The binder covered a largely acidic surface of a DUF4222 domain-containing protein from Enterobacteriaceae: a short loop, the strands and helical turn beside it, and one face of a long helix. The binder was an antibody Fv. All structures and binding outcomes here came from computation, and none was measured.

Target: MFSLVQRGQLYADDNGWPVIIYDCDARRVVCRRENGRLRPVSIGEFNGRFERLEHDEYRQIKAEMAQEENIKNLRALRGRSG

Starting Fv: VH: QVQLQESGPGLVKPSETLSLTCTVSGFSVGNYIWHWVRQAPGKGLEWLGVIDYSGNTNYNTPFTSRLTISVDTSKNQFSLKLSSVTAADTAVYYCARLKVRTFRHWGQGTLVTVSS VL: EIVLTQSPDFQSVTPKEKVTITCRASQSVFGWLHWYQQKPDQSPKLLIKHAKFLLSGIPSRFSGSGSGTDFTLTINSLEAEDAATYYCQQMREKPFTFGQGTKLEIK

Binder residues carry H: or L: for the heavy or light chain, and target residues have no prefix. Numbering is sequential along each chain. Each variant was made from the incumbent, the best design up to that point.

At the start, the heavy chain met the loop at D14 and N15 and the stretch from G48 to E51. The light chain lay mainly along the helix from D56 to I71.

Variant H:G30S, assessed against the target, showed essentially no change in predicted affinity. The CDR-H1 glycine had made no steady contact, and serine only grazed R49, apparently too little to matter. The starting design remained the incumbent.

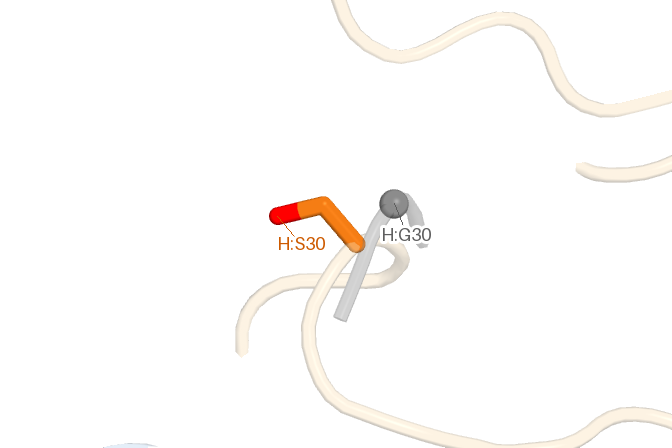
H:G30S, with no target residue near enough to draw; close-ups show the old side chain in gray, the new in orange and target residues in blue. In every panel, a dashed line is a polar contact in that particular model; the discussion ignores those that don't recur across predictions.

The L:F53K variant was predicted to bind far less strongly. The CDR-L2 phenylalanine had rested against D56, E57 and Q60, and with lysine the complex could not be placed reliably. Although a positive charge might seem to suit these acidic neighbours, the patch probably favored a broad ring lying over their side-chain carbons. The mutation was dropped.

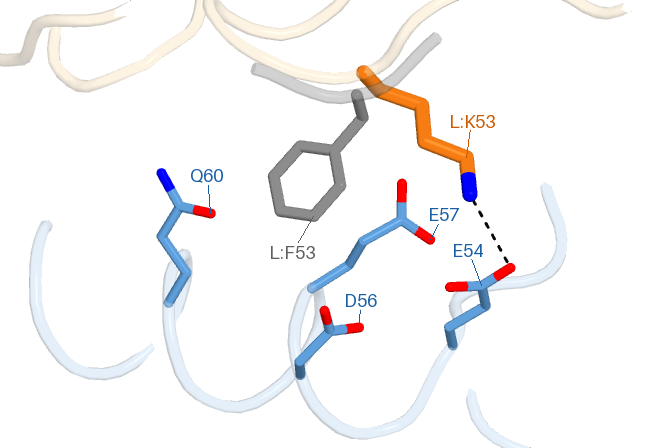
L:F53K beside target E54, D56, E57 and Q60.

All told, H:V100K+L:F30H bound more weakly in the model. H:V100 in CDR-H3 had packed against F50 and E51, and L:F30 in CDR-L1 against Q67, E68 and I71. The variant had no dependable pose. Making two nonpolar contacts polar may have cost packing, but their effects could not be separated, and neither mutation was kept.

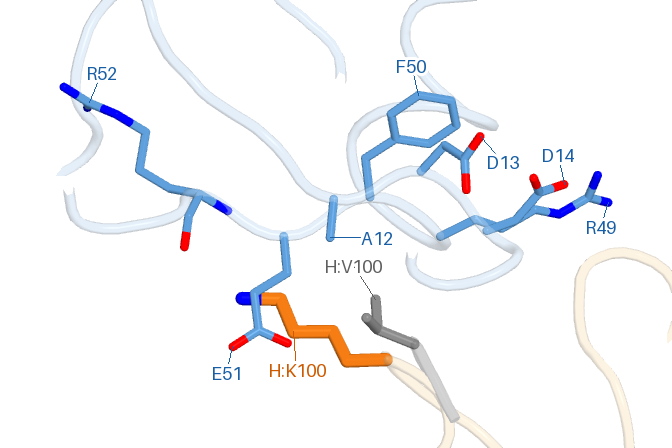
H:V100K, laid onto the earlier design's pose, with target A12, D14, F50 and E51.

For H:Y32F+H:R101L, the prediction was weaker affinity. H:Y32 in CDR-H1 had leaned on G48 and R49, while H:R101 in CDR-H3 had touched N15 and hydrogen-bonded to its backbone. A leucine side chain cannot make that bond, but the new geometry was too uncertain to blame this over the missing tyrosine hydroxyl. The incumbent stood.

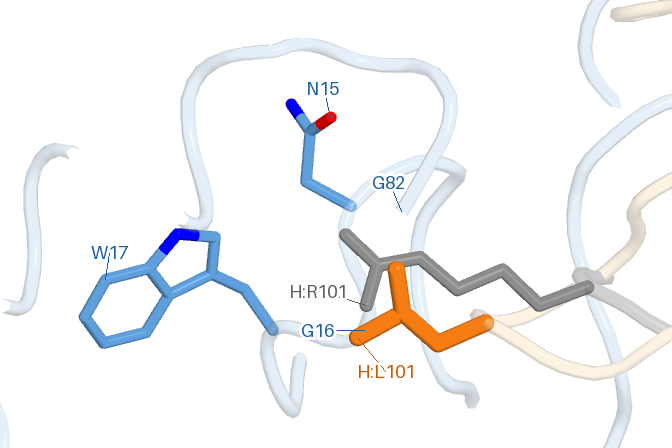
H:R101L near target N15, G16 and W17.

Following H:R97K+L:G31A, the binder was expected to hold the target more weakly. H:R97 in CDR-H3 had only brushed G48, as L:G31 in CDR-L1 had brushed E64. These marginal contacts did not explain the loss, and the variant gave no trustworthy arrangement to inspect. It was set aside.

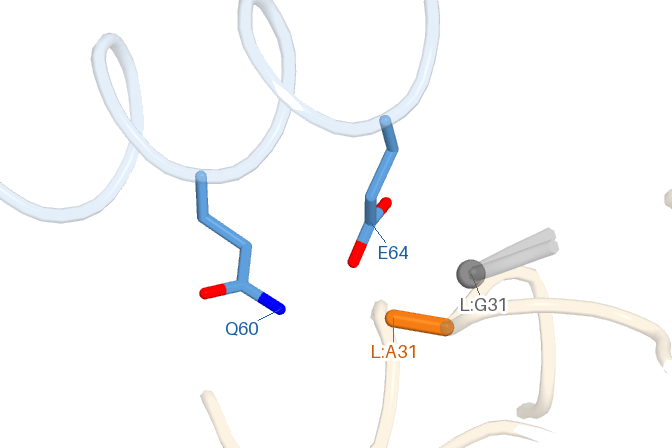
L:G31A with target Q60 and E64.

Variant H:N31E+L:F30N+L:K49H showed a large loss in computed affinity. The backbone of H:N31 in CDR-H1 had bonded to R49, L:F30 had covered part of the helix, and framework residue L:K49 had formed salt bridges with E51 and E57. No clear binding mode emerged. Mostly neutral histidine would replace that lysine poorly, and asparagine offers less nonpolar surface than phenylalanine, but no single cause was isolated. All three were discarded.

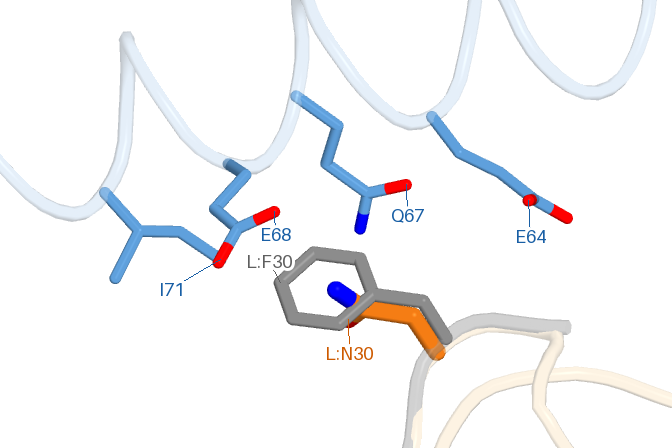
L:F30N, laid onto the earlier design's pose, with target E64, Q67, E68 and I71.

The H:R97S+L:F30L variant was predicted to bind far more strongly and became the incumbent. Serine gave up the arginine's faint touch on G48. Leucine kept Q67 and E68 and exchanged I71 for E64.

Elsewhere, H:N31 gained packing against G44 and E45, and H:I33 against D14. The H:Y53 hydrogen bond to D14 disappeared, as did the packing of H:V100 on E51 and L:K52 on Q60. The Fv seemed to have settled a little differently, and neither mutation could be credited alone.

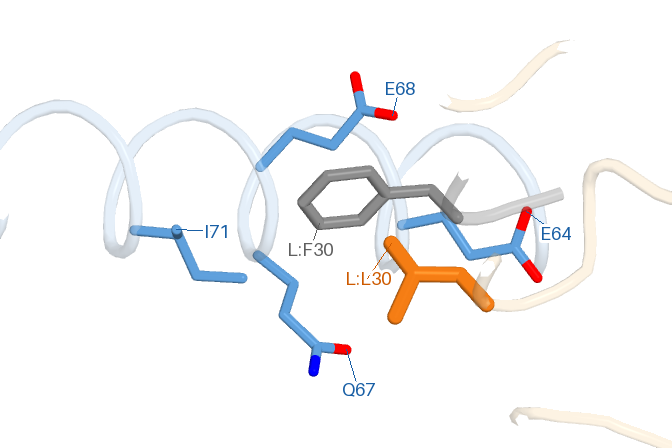
L:F30L against target E64, Q67, E68 and I71.

Overall, H:V100Y bound more weakly in the model. In the incumbent, valine sat against A12 and made a backbone-to-backbone hydrogen bond with D14. Tyrosine reached A12, E51, L53, E57 and I61 and hydrogen-bonded to E57. However, the bond to D14 was gone, along with the D14 contacts of H:I33, H:L98 and H:R101. The larger ring probably levered CDR-H3 away from the target loop, costing more than its extra contacts returned. Valine stayed.

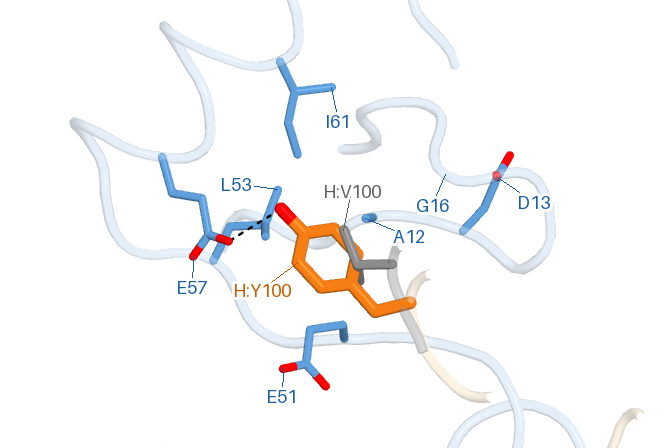
H:V100Y among target A12, E51, L53, E57 and I61.

As for L:L30Y, it sharply weakened predicted affinity. Leucine had contacted E64, Q67 and E68, whereas tyrosine kept only E68. Across the interface, H:V100 regained E51 but lost its backbone bond to D14, while H:L98 left D14 and H:N31 left E45. A rigid aromatic side chain here may have fitted the helix poorly enough to disturb the heavy chain too. Leucine was retained.

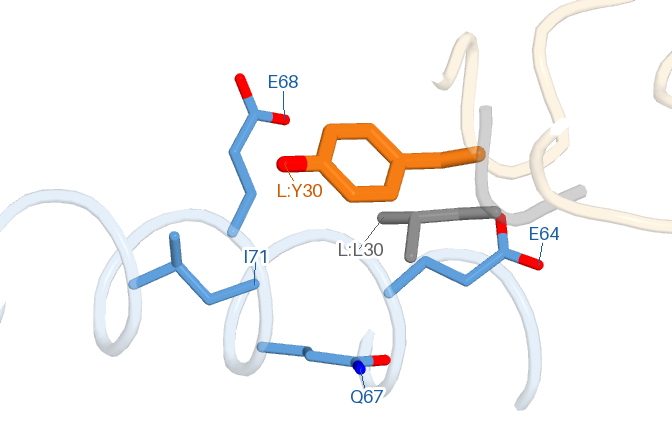
L:L30Y with target E64, Q67, E68 and I71.

Following H:L98Q, the binder was expected to bind more strongly, and this variant became the incumbent. The CDR-H3 leucine had simply rested on D14. Glutamine hydrogen-bonded to the D14 backbone and to N15, suggesting that an amide suited this polar loop better than a hydrocarbon. H:N31 also gained a bond to the G44 backbone, and H:V100 regained E51. L:H50 switched its hydrogen bond from E64 to E57 and lost its packing on Q60.

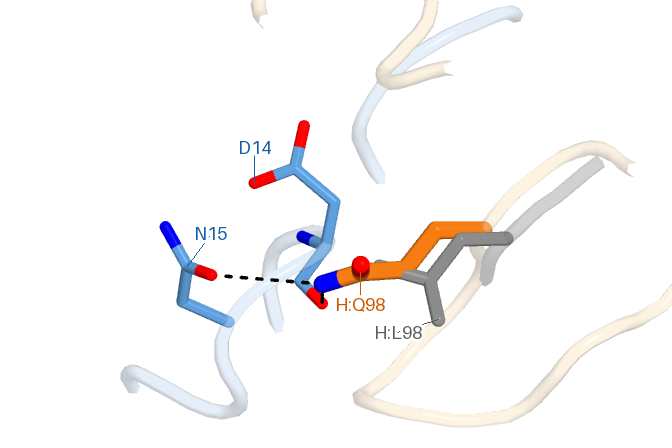
H:L98Q beside target D14 and N15.

Variant H:Y32L+H:K99L+L:K52Q, set against the incumbent, showed a loss in predicted affinity. H:L32 contacted R49 where tyrosine had contacted G48, and L:Q52 in CDR-L2 turned a glancing contact with Q60 into a hydrogen bond. In CDR-H3, H:K99 had touched E51 and bonded to the backbones of N47 and F50; leucine offered only packing, against D14, R49, F50 and E51.

H:F27 shifted from N47 to E45, G48 and R49, and H:N31 lost G44 and E45. Removing lysine's hydrogen bonds was a plausible cause, though it was not tested alone. The incumbent was unchanged.

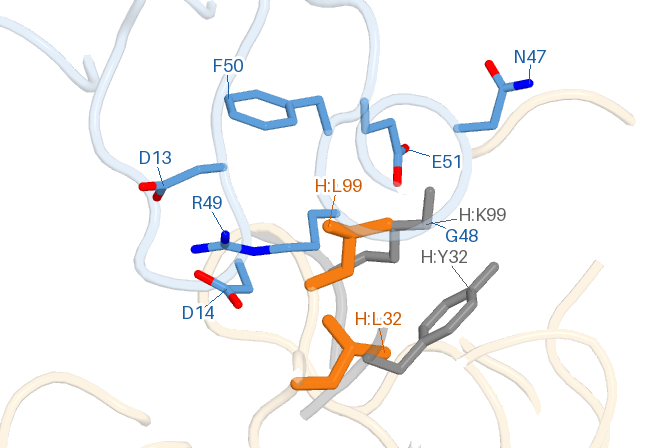
H:K99L and H:Y32L with target D14 and N47 through E51.

The H:V100L+L:L30Y+L:F53T variant was predicted to bind far less strongly and was dropped. It altered the packing of H:V100 on A12 and E51, L:L30 on Q67 and E68, and L:F53 on D56, E57 and Q60. The new contacts could not be assigned with confidence. L:L30Y had already been costly alone and probably contributed, while the shares of the other two stayed unknown.

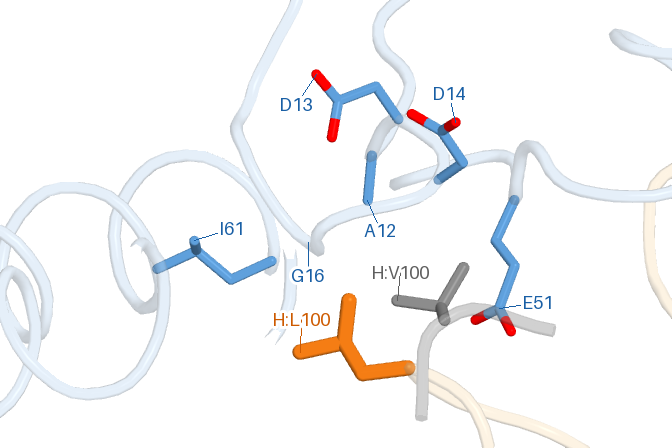
H:V100L near target A12, D14, E51 and I61.

Taken together, H:Q98K+H:V100K+H:R101K gave much weaker modelled binding, in a different pose. The original residues had gripped D14 and N15 through side-chain and backbone hydrogen bonds, with H:R101 also forming a salt bridge to E68. Now H:K98 paired with D14 and H:K100 with E54. The backbones of H:K100 and H:K101 bonded to E51, and H:K101 also reached the D14 backbone. New salt bridges apparently could not make up for the loop's former fit, so the lysines were not kept.

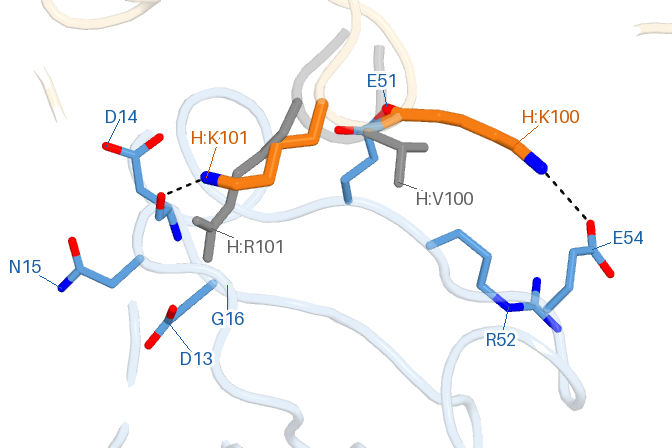
H:R101K and H:V100K, with the old binder laid onto the new pose, near target D14, N15, E51 and E54.

For H:G30S+H:W34L+H:S97R, predicted affinity improved, and all three mutations entered the incumbent. Where glycine had skimmed R49, H:S30 bonded to it through its backbone. The restored H:R97 hydrogen-bonded to the G48 backbone, whereas serine had made no steady contact. Neither tryptophan nor leucine at H:34 in CDR-H1 engaged the target.

H:F27 and H:N31 gained packing on G48 as H:Y32 lost it, and H:N31 traded G44 and E45 for a bond to R49. H:G30S had been neutral earlier, and H:R97 had been removed in a variant that improved, so their value probably depended on context. An indirect effect of H:W34L on loop shape was also possible.

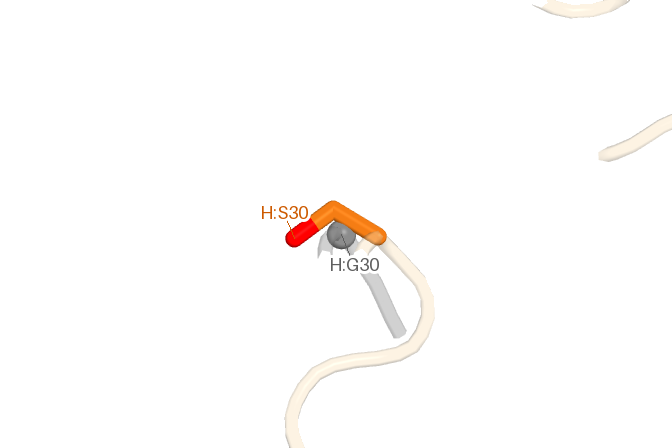
H:G30S, with no target residue within drawing distance.

Following L:K49G+L:R92K, the binder was expected to bind far more weakly. Glycine erased the salt bridges to E51 and E57. In CDR-L3, arginine had packed and paired with E68, despite the like charge of R75 nearby, whereas lysine scarcely reached E68. L:L30 lost Q67 and L:H50 lost its backbone bond to Q60, although H:R101 gained a bond to the N15 backbone. The missing salt bridges were the likely cause, in unknown proportions. Both mutations were rejected.

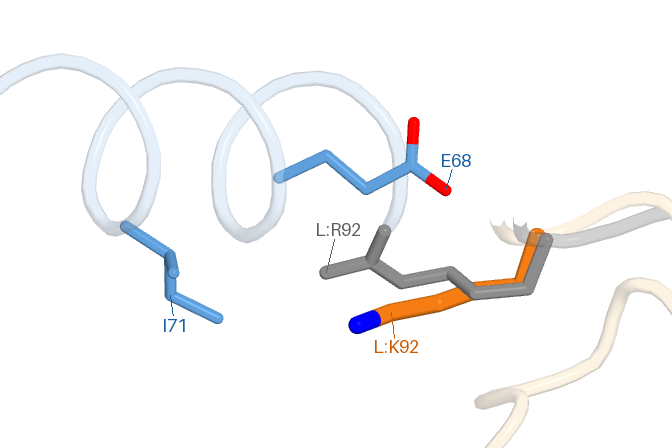
L:R92K beside target E68 and I71.

The H:F103L+L:K52S variant was predicted to bind about as strongly as the incumbent, which stayed in place. Neither side chain at H:103 in CDR-H3 made steady contact with the target. Serine at L:52 lost the hydrogen bond to Q60, suggesting that this bond contributed little.

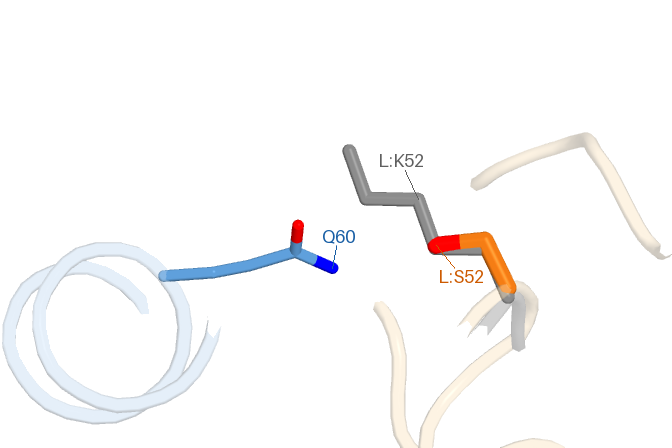
L:K52S with target Q60.

The best design was H:G30S+H:W34L+H:L98Q+L:F30L, with H:R97 back as it began. Its interface was modelled with confidence, and its predicted binding was far better than that of the starting Fv.

Final Fv: VH: QVQLQESGPGLVKPSETLSLTCTVSGFSVSNYILHWVRQAPGKGLEWLGVIDYSGNTNYNTPFTSRLTISVDTSKNQFSLKLSSVTAADTAVYYCARQKVRTFRHWGQGTLVTVSS VL: EIVLTQSPDFQSVTPKEKVTITCRASQSVLGWLHWYQQKPDQSPKLLIKHAKFLLSGIPSRFSGSGSGTDFTLTINSLEAEDAATYYCQQMREKPFTFGQGTKLEIK

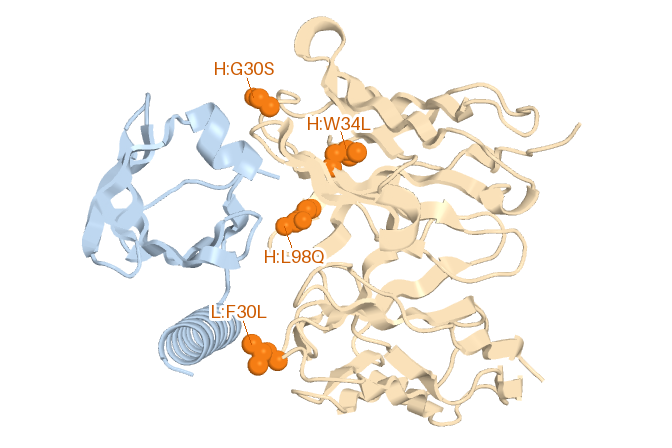
The whole final complex, with the target pale blue, the binder pale orange and side chains that differ from the start as orange spheres.

The predictions favored a CDR-H3 fitted closely to D14 and N15. That meant a hydrogen-bonding glutamine at H:98, a compact valine at H:100, and backbone bonds from H:V100 and H:R101 to D14. Beside it, the favored design held G48 and R49 through CDR-H1, with H:R97 and H:K99 donating hydrogen bonds to the G48 backbone.

Along the helix, the predictions preferred leucine at L:30 and an aromatic ring at L:53. They also favored L:K49 paired with E51 and E57, and L:R92 with E68, though these two were changed only alongside other mutations. H:103 and L:52 appeared tolerant. The changes to avoid were tyrosine at H:100 or L:30, lysine in place of packing residues despite the acidic surface, and extra contacts gained at the expense of the backbone fit to D14.